The site on this Streptomyces LGFP repeat-containing protein posed a problem of mixed chemistry. Aromatic rings lay among amides, histidines, acidic side chains and backbone groups, so a binder had to cover nonpolar surface without leaving the neighboring polar groups short of partners. The binder was a 124-residue nanobody (VHH), and the target sequence may represent a single domain of the protein.

Target: MFQHGIVIWHPDAAFAVYGDILDKFWATDAERRWGFPTMDEADAGPAPNGTRGRYQFFEQGLFMWSPQTGTHVVHGAIYQAFNAGGHEGVFGYPVGDEADEPGGKVQKFQNASIHWNPDRGTWTTTN

Starting nanobody: QVQLVESGGGLVQPGGSLRLSCAASGFTVSTYNMAWFRQAPGKEREGVSWLSGYPRRTTYVDSVKDRFTISRHNANNTVYLQMNMLKPEDTAIYYCAADLGYQPSRDEKAWAYWGQGTQVTVSS

Predicted complex (target, then binder):
Amino acid sequence: MFQHGIVIWHPDAAFAVYGDILDKFWATDAERRWGFPTMDEADAGPAPNGTRGRYQFFEQGLFMWSPQTGTHVVHGAIYQAFNAGGHEGVFGYPVGDEADEPGGKVQKFQNASIHWNPDRGTWTTTN
Amino acid sequence: QVQLVESGGGLVQPGGSLRLSCAASGFTVSTYNMAWFRQAPGKEREGVSWLSGYPRRTTYVDSVKDRFTISRHNANNTVYLQMNMLKPEDTAIYYCAADLGYQPSRDEKAWAYWGQGTQVTVSS
């Protein structure tokens, strides 16, 4: 039976996962896909439009939440582009999960989209 | 092609200061997790200070907190460790490390790139 939050035990540390981040974690194959949390949930920065939210790293991805966008995971090559390009302060919060597009992947953020394919790597388009 | 080169080590009296530099090439320091580790004689290498790529945050072990400051200077692609109020127990080889993972790890085995180290000796 689920609670509002659970403590996920790791040999080196215990970190709690709560609320919308927990719901997303369970909905997307939990520790089998993302591994264990490596921190407690913390405040993220403001988006260009003023959106504020929370983040929590897991071993294999960055969970980001805001009241306006819900929880979405940023991972892999798109995470690297997000990190290099200036984070939510530039892109805003993710508004959807990574999705397929012809030849590759895309993730939409409040202020831009980040694309990936094996030939080009990543690139950004404005919304 | 990634290279990290530390400098700025030396002999200093207790209470003194040193500034270590880690010059990076082959990547941009603003996009990597960066760290300083140290290894004292007869001891395991331990983490000292970390700079995350996201959310660009600094972290320190308790023993150096308020005495050491890690900083990132993008214009010259260099990371610094300002070490103040040095104590004999700070004597060690100091290593710069870099990694493109999600969160910077305290585990030295998680770091992909390392410099050769620079010796800091605090002695009267």

All structures and binding outcomes here were computed predictions, and none was measured. Residues were numbered sequentially along each chain, without an antibody numbering scheme. Each trial made replacements in the nanobody and was compared with the baseline, the best design up to that point.

## Trial 1: Tyr102Glu

Tyr102 in the binder's CDR3 was changed to glutamate. The tyrosine had packed against target Phe57, Glu59, Gln60, Gly61, His75 and Tyr79. It had also hydrogen-bonded to the backbone of target Gln60 and Gly76, and through its own backbone to Tyr79.

The replacement was predicted to be strongly deleterious and was dropped. No reliable bound arrangement emerged. Glutamate probably could not replace the ring's packing, and it would bring negative charge near target Glu59.

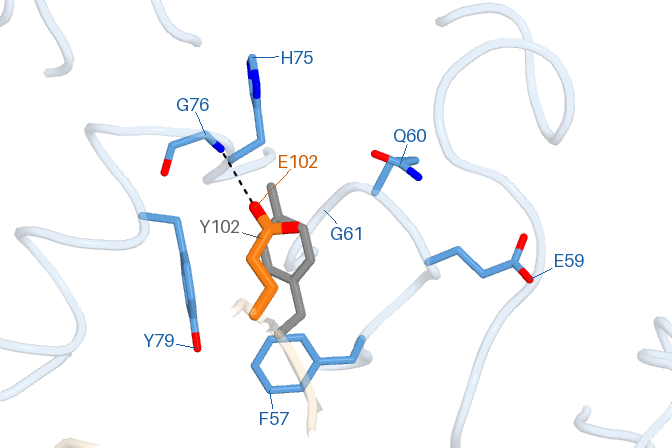
Tyr102Glu, with the old side chain in gray, the new one in orange and target residues, including Phe57, Glu59 and Tyr79, in blue. These views use one predicted model apiece and draw its polar contacts as dashes; the text goes by what most predictions agree on, which may be fewer bonds.

## Trial 2: Tyr54Trp

Tryptophan replaced Tyr54 in CDR2. The tyrosine had rested against target Tyr55, Phe57, Leu62, Phe82, His87 and Glu88, with a hydrogen bond to Glu88 and another from its backbone to Asn83.

This was predicted to be severely damaging, so tyrosine stayed. The complex could not be modelled with confidence. The wider, rigid indole may have fitted poorly or failed to present a donor to target Glu88.

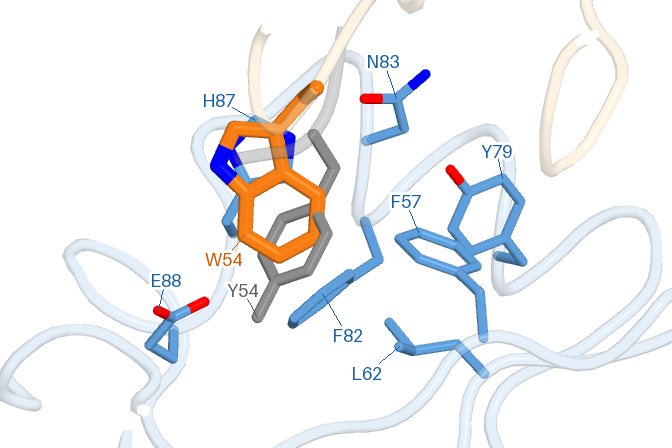
Tyr54Trp beside target Phe57, Leu62, Phe82, His87 and Glu88.

## Trial 3: Gly53Gln

The neighboring CDR2 residue, Gly53, became glutamine. Its backbone had formed a hydrogen bond with target His87.

The baseline was retained, as glutamine was predicted to be highly deleterious. The variant's placement on the target was uncertain. There may have been no room for a side chain, or the loop may have needed a backbone shape that glycine adopts most easily.

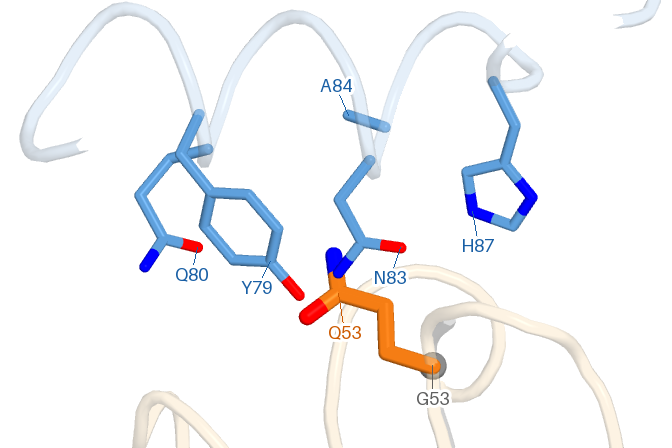
Gly53Gln laid onto the baseline pose, near target Asn83, Ala84 and His87.

## Trial 4: Tyr54Arg

Binder Tyr54, which lay among the target's aromatic rings and hydrogen-bonded to its Glu88, was replaced with arginine.

The change was predicted to be beneficial, and the variant became the baseline. Arg54 formed a salt bridge with target Glu88, hydrogen-bonded to His87 and packed against Tyr55 and His87. Although it touched less of the target than tyrosine had, the charge pairing probably compensated.

The nanobody also shifted. Binder Pro55 reached target Met39, and Leu100 reached target Asn83 and Ala84. Binder Thr31 lost its packing on target Ala84, and Gly53 and Arg56 lost their contacts with target His87. The gain may therefore have owed something to the new pose.

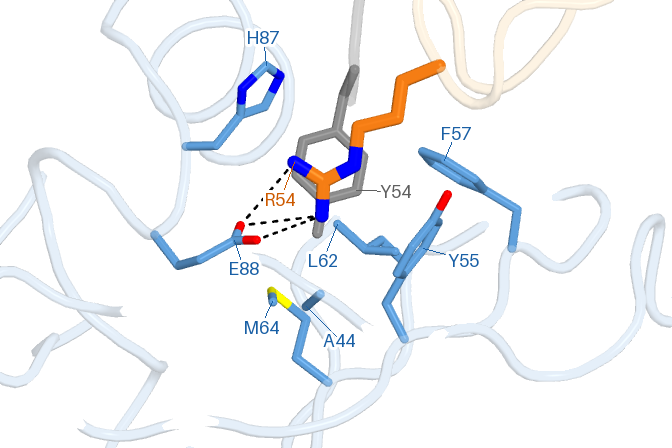
Tyr54Arg with target Tyr55, Phe57, His87 and Glu88.

## Trial 5: Leu100Asn

Asparagine took the place of Leu100 in CDR3, which had been lying against the helical target residues Gln80, Asn83 and Ala84.

The replacement was predicted to be strongly advantageous and was carried forward. Asn100 still packed on target Gln80, and it hydrogen-bonded to that residue's backbone and to Asn83. Binder Gln103 also gained packing against target Phe57. A compact amide probably suited this polar helix face because it offered a donor and an acceptor where leucine's side chain offered neither.

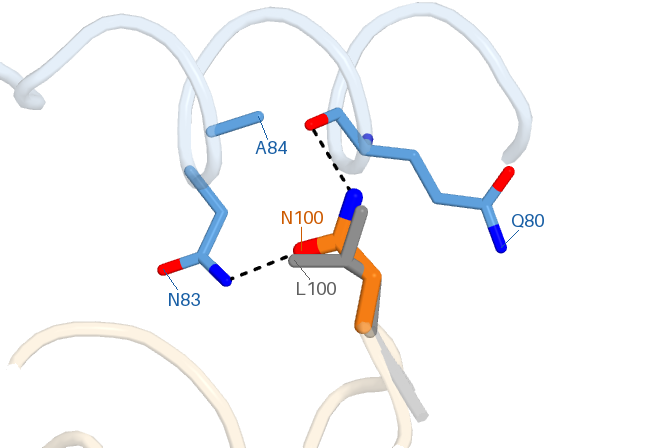
Leu100Asn against target Gln80, Asn83 and Ala84.

## Trial 6: Pro55Asp and Tyr102Lys

Pro55 in CDR2 became aspartate, and Tyr102 in CDR3 became lysine. The proline had touched target Met39, while the tyrosine had packed among residues including target Phe57, His75 and Tyr79 and bonded to the backbone of Gln60 and Gly76.

Together they were predicted to be very damaging, and neither was kept. The modelling found no convincing way for the variant to bind. Losing the proline's rigidity or the tyrosine's ring could each have been responsible, and the trial did not separate them.

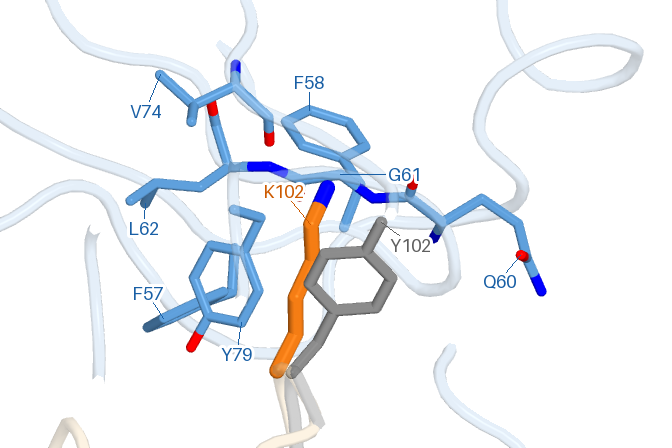
Tyr102Lys laid onto the baseline pose, among target Phe57, Gln60, Gly61 and Tyr79.

## Trial 7: Tyr102Arg

Binder Tyr102 alone was changed to arginine. It had been packing against target Phe57, Glu59 to Gly61, His75 and Tyr79, with hydrogen bonds to the target's backbone.

Arginine was predicted to be strongly deleterious and was discarded. No dependable complex resulted. Since negative and positive side chains had both fared badly, the loss of the aromatic ring seemed a likelier cause than the sign of the charge.

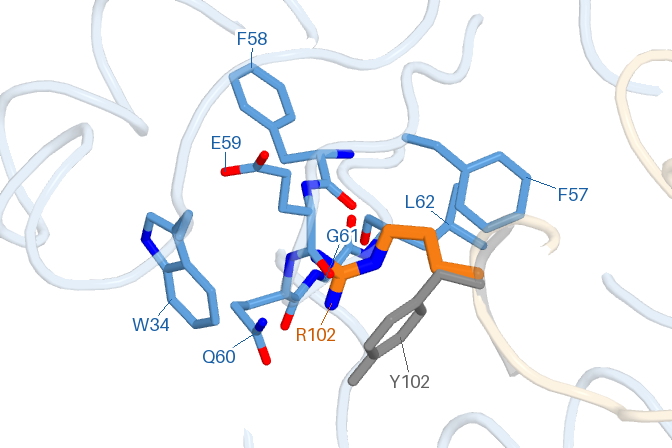
Tyr102Arg laid onto the baseline pose, near target Phe57, Glu59 and Gln60.

## Trial 8: Asn100Tyr

Tyrosine replaced binder Asn100, which had hydrogen-bonded to target Asn83 and the backbone of Gln80.

The effect was predicted to be severely damaging, and asparagine remained. The binding geometry was left unresolved. Tyrosine can form hydrogen bonds, but its hydroxyl sits at the end of a bulky ring and probably overshot the partners that the short amide had reached.

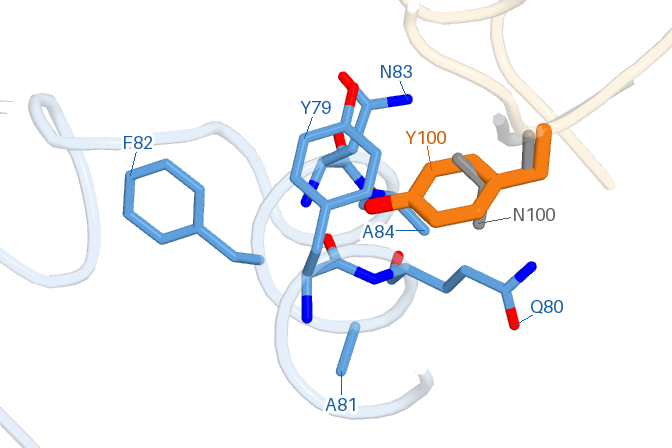
Asn100Tyr laid onto the baseline pose, beside target Gln80, Asn83 and Ala84.

## Trial 9: Arg54His

Binder Arg54 became histidine. The arginine had packed on target Tyr55, Phe57 and His87, hydrogen-bonded to His87 and paired with Glu88.

Predicted to be highly deleterious, this replacement was set aside. It gave no trustworthy model of the complex. Histidine is shorter than arginine or tyrosine and mostly uncharged at neutral pH, so it may have been unable to engage target Glu88 as either had.

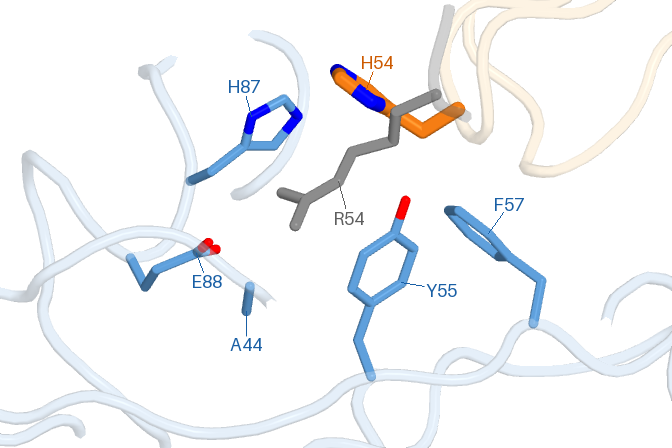
Arg54His laid onto the baseline pose, with target Tyr55, His87 and Glu88.

## Trial 10: Arg106Tyr

Arg106 in CDR3, which had made no consistent contact with the target, was changed to tyrosine.

The replacement was predicted to be neutral, and the baseline stood. Tyr106 packed against target Ile8, outside the main site. That peripheral contact apparently added too little to matter.

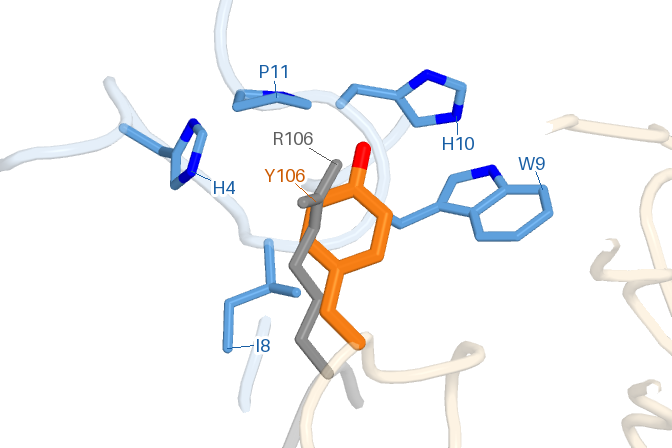
Arg106Tyr near target Ile8, Trp9 and His10.

## Trial 11: Tyr32Phe and Arg56Asp

Tyr32 in CDR1 became phenylalanine, and Arg56 in CDR2 became aspartate. The tyrosine had rested on target Ala84, while the arginine by then had no stable target contact.

The pair was predicted to be advantageous, and both entered the baseline. Phe32 still rested on target Ala84, and Asp56 made no lasting contact, so the contacts did not explain the gain. Removing a hydroxyl near a nonpolar surface or changing the CDR2 charge might have helped, but neither replacement was tested alone.

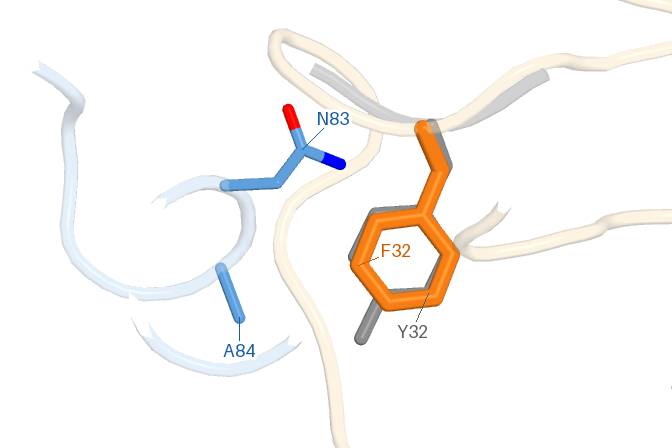
Tyr32Phe beside target Asn83 and Ala84.

## Trial 12: Asn100Phe

Phenylalanine was placed at binder position 100, where asparagine had packed on target Gln80 and bonded to its backbone and to Asn83.

The change was predicted to be very damaging and was not adopted. Phe100 only grazed target Tyr79, Gln80 and Asn83, and the hydrogen bonds disappeared, although binder Gln103 gained packing on target Thr38. Together with the leucine and tyrosine results, this suggested that the position favored a small polar group over added bulk.

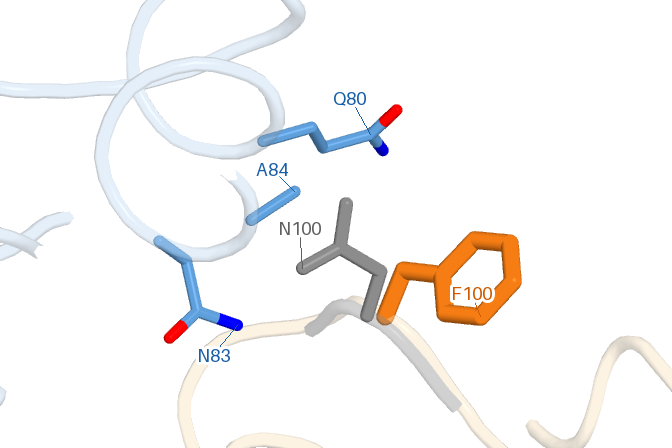
Asn100Phe next to target Gln80, Asn83 and Ala84.

## Trial 13: Tyr102Phe

Binder Tyr102 was changed to phenylalanine, removing only its hydroxyl. Besides packing between target strand, loop and helix residues, the tyrosine had hydrogen-bonded to the backbone of Gln60 and Gly76.

Tyrosine was kept, because the replacement was predicted to be deleterious, though less so than the charged ones. Phe102 still packed on target Phe57, Gln60, Gly61, His75 and Tyr79, but lost the hydrogen bonds and the Glu59 contact. The ring thus appeared sufficient to hold the pose, with the hydroxyl adding to the predicted binding strength.

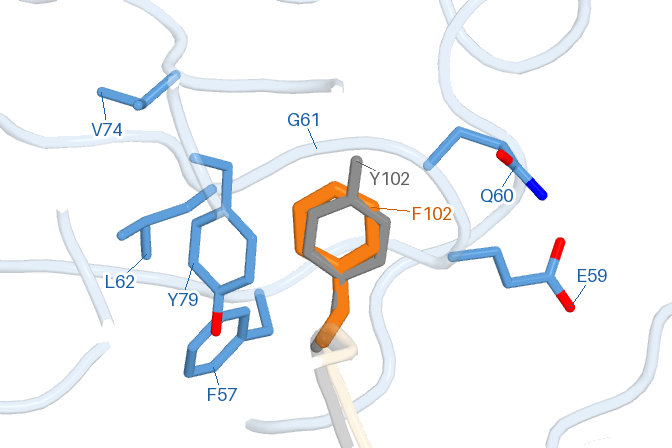
Tyr102Phe among target Phe57, Gln60, Gly61 and Tyr79.

## Trial 14: Pro55Ile

Isoleucine replaced binder Pro55, which had been packing against target Met39 and Tyr55.

This was predicted to be strongly damaging, leaving the baseline unchanged. The variant could not be placed reliably on the target. Because isoleucine is also nonpolar, the proline's compact shape or its restraint of the backbone next to binder Arg54 was probably what mattered.

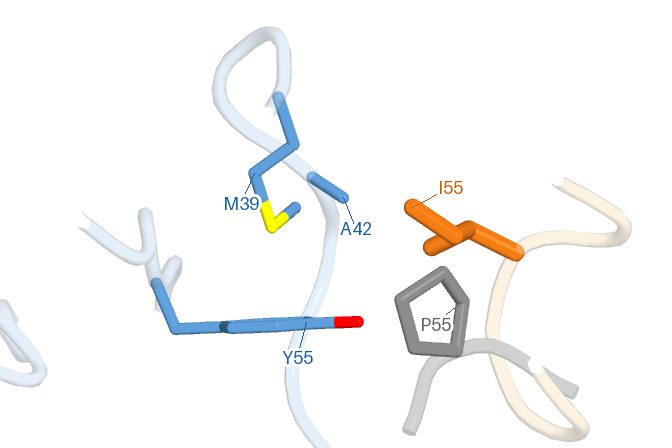
Pro55Ile with target Met39, Ala42 and Tyr55.

## Trial 15: Tyr102Arg

Arginine was tried at binder position 102 again, now with Phe32 and Asp56 present. Tyr102 had kept its packing around target Phe57 and Tyr79 and its bonds to the backbone of Gln60 and Gly76.

As before, arginine was predicted to be highly deleterious and was rejected. Again there was no credible bound structure, suggesting that the changes in the other loops had not eased the need for the ring.

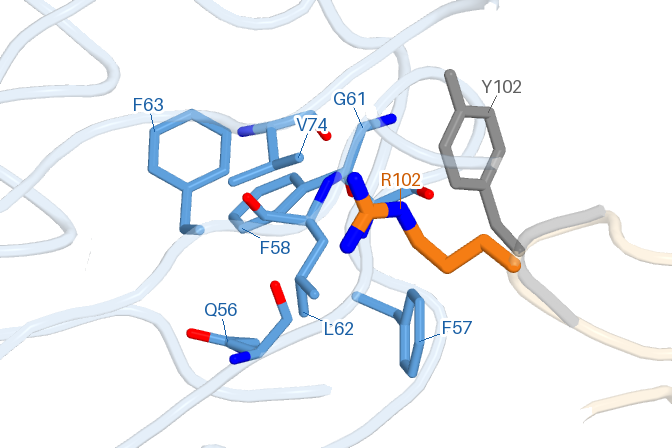
Tyr102Arg laid onto the baseline pose, near target Phe57, Gly61 and Leu62.

## Trial 16: Phe32Lys

Phe32 in CDR1, which had lain against target Ala84, became lysine.

The replacement was predicted to be severely damaging, and phenylalanine was retained. Lys32 made only marginal contact with target Ala84. Binder Thr31 lost its hydrogen bond to the backbone of target Asn83, and Asn100 lost its bond to the backbone of Gln80. An aromatic ring here may have helped seat both CDR1 and CDR3 on the helix.

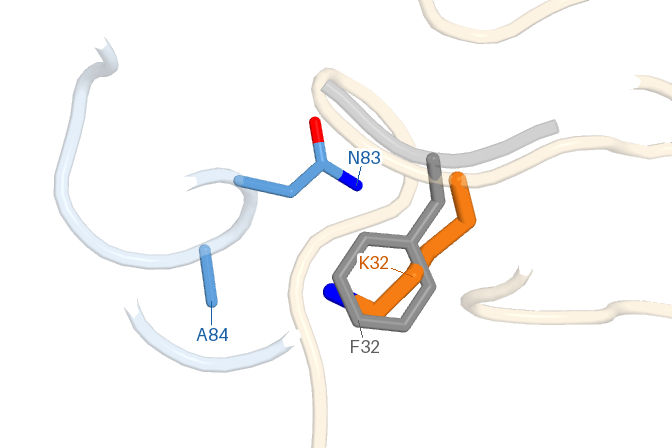
Phe32Lys near target Asn83 and Ala84.

## The best design

The best design was the baseline established in trial 11, carrying Tyr32Phe, Tyr54Arg, Arg56Asp and Leu100Asn. It was predicted to bind far better than the starting nanobody, and its interface was modelled with confidence.

Final nanobody: QVQLVESGGGLVQPGGSLRLSCAASGFTVSTFNMAWFRQAPGKEREGVSWLSGRPDRTTYVDSVKDRFTISRHNANNTVYLQMNMLKPEDTAIYYCAADNGYQPSRDEKAWAYWGQGTQVTVSS

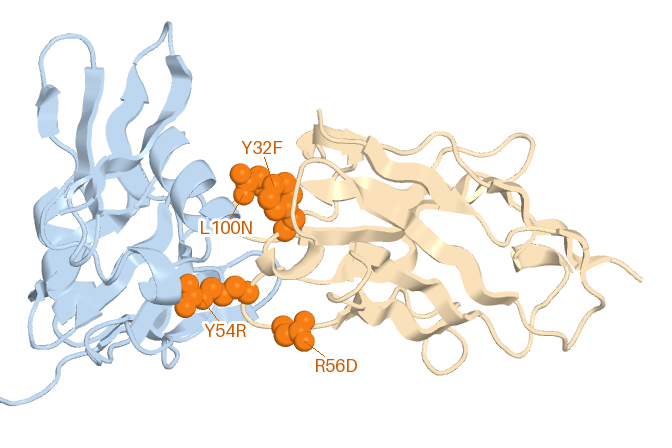
The whole final complex, with the target in pale blue, the binder in pale orange and the side chains that differ from the start as orange spheres.

## What the target wanted

The predictions favored tyrosine at binder position 102, with its ring against target Phe57, His75 and Tyr79 and its hydroxyl available to the backbone of Gln60 and Gly76. At binder position 54 they favored arginine, long enough to lie along the target's rings and pair with Glu88. At binder position 100 they favored a short amide bonding to target Gln80 and Asn83.

Around these, the favored design kept Gly53 and Pro55 in CDR2 and an aromatic residue at binder position 32 over target Ala84. Binder Thr31 hydrogen-bonded to target Asn83, Gly101 bonded through its backbone to target Tyr79, and Gln103 packed on target Phe57, though none of these was varied. The separate contribution of binder Asp56 remained unknown, and a new contact from position 106 brought no predicted gain.

The predictions argued against charged side chains at binder position 102, lysine at 32, aromatic bulk at 100, tryptophan or histidine at 54, and disturbing the glycine and proline on either side of position 54.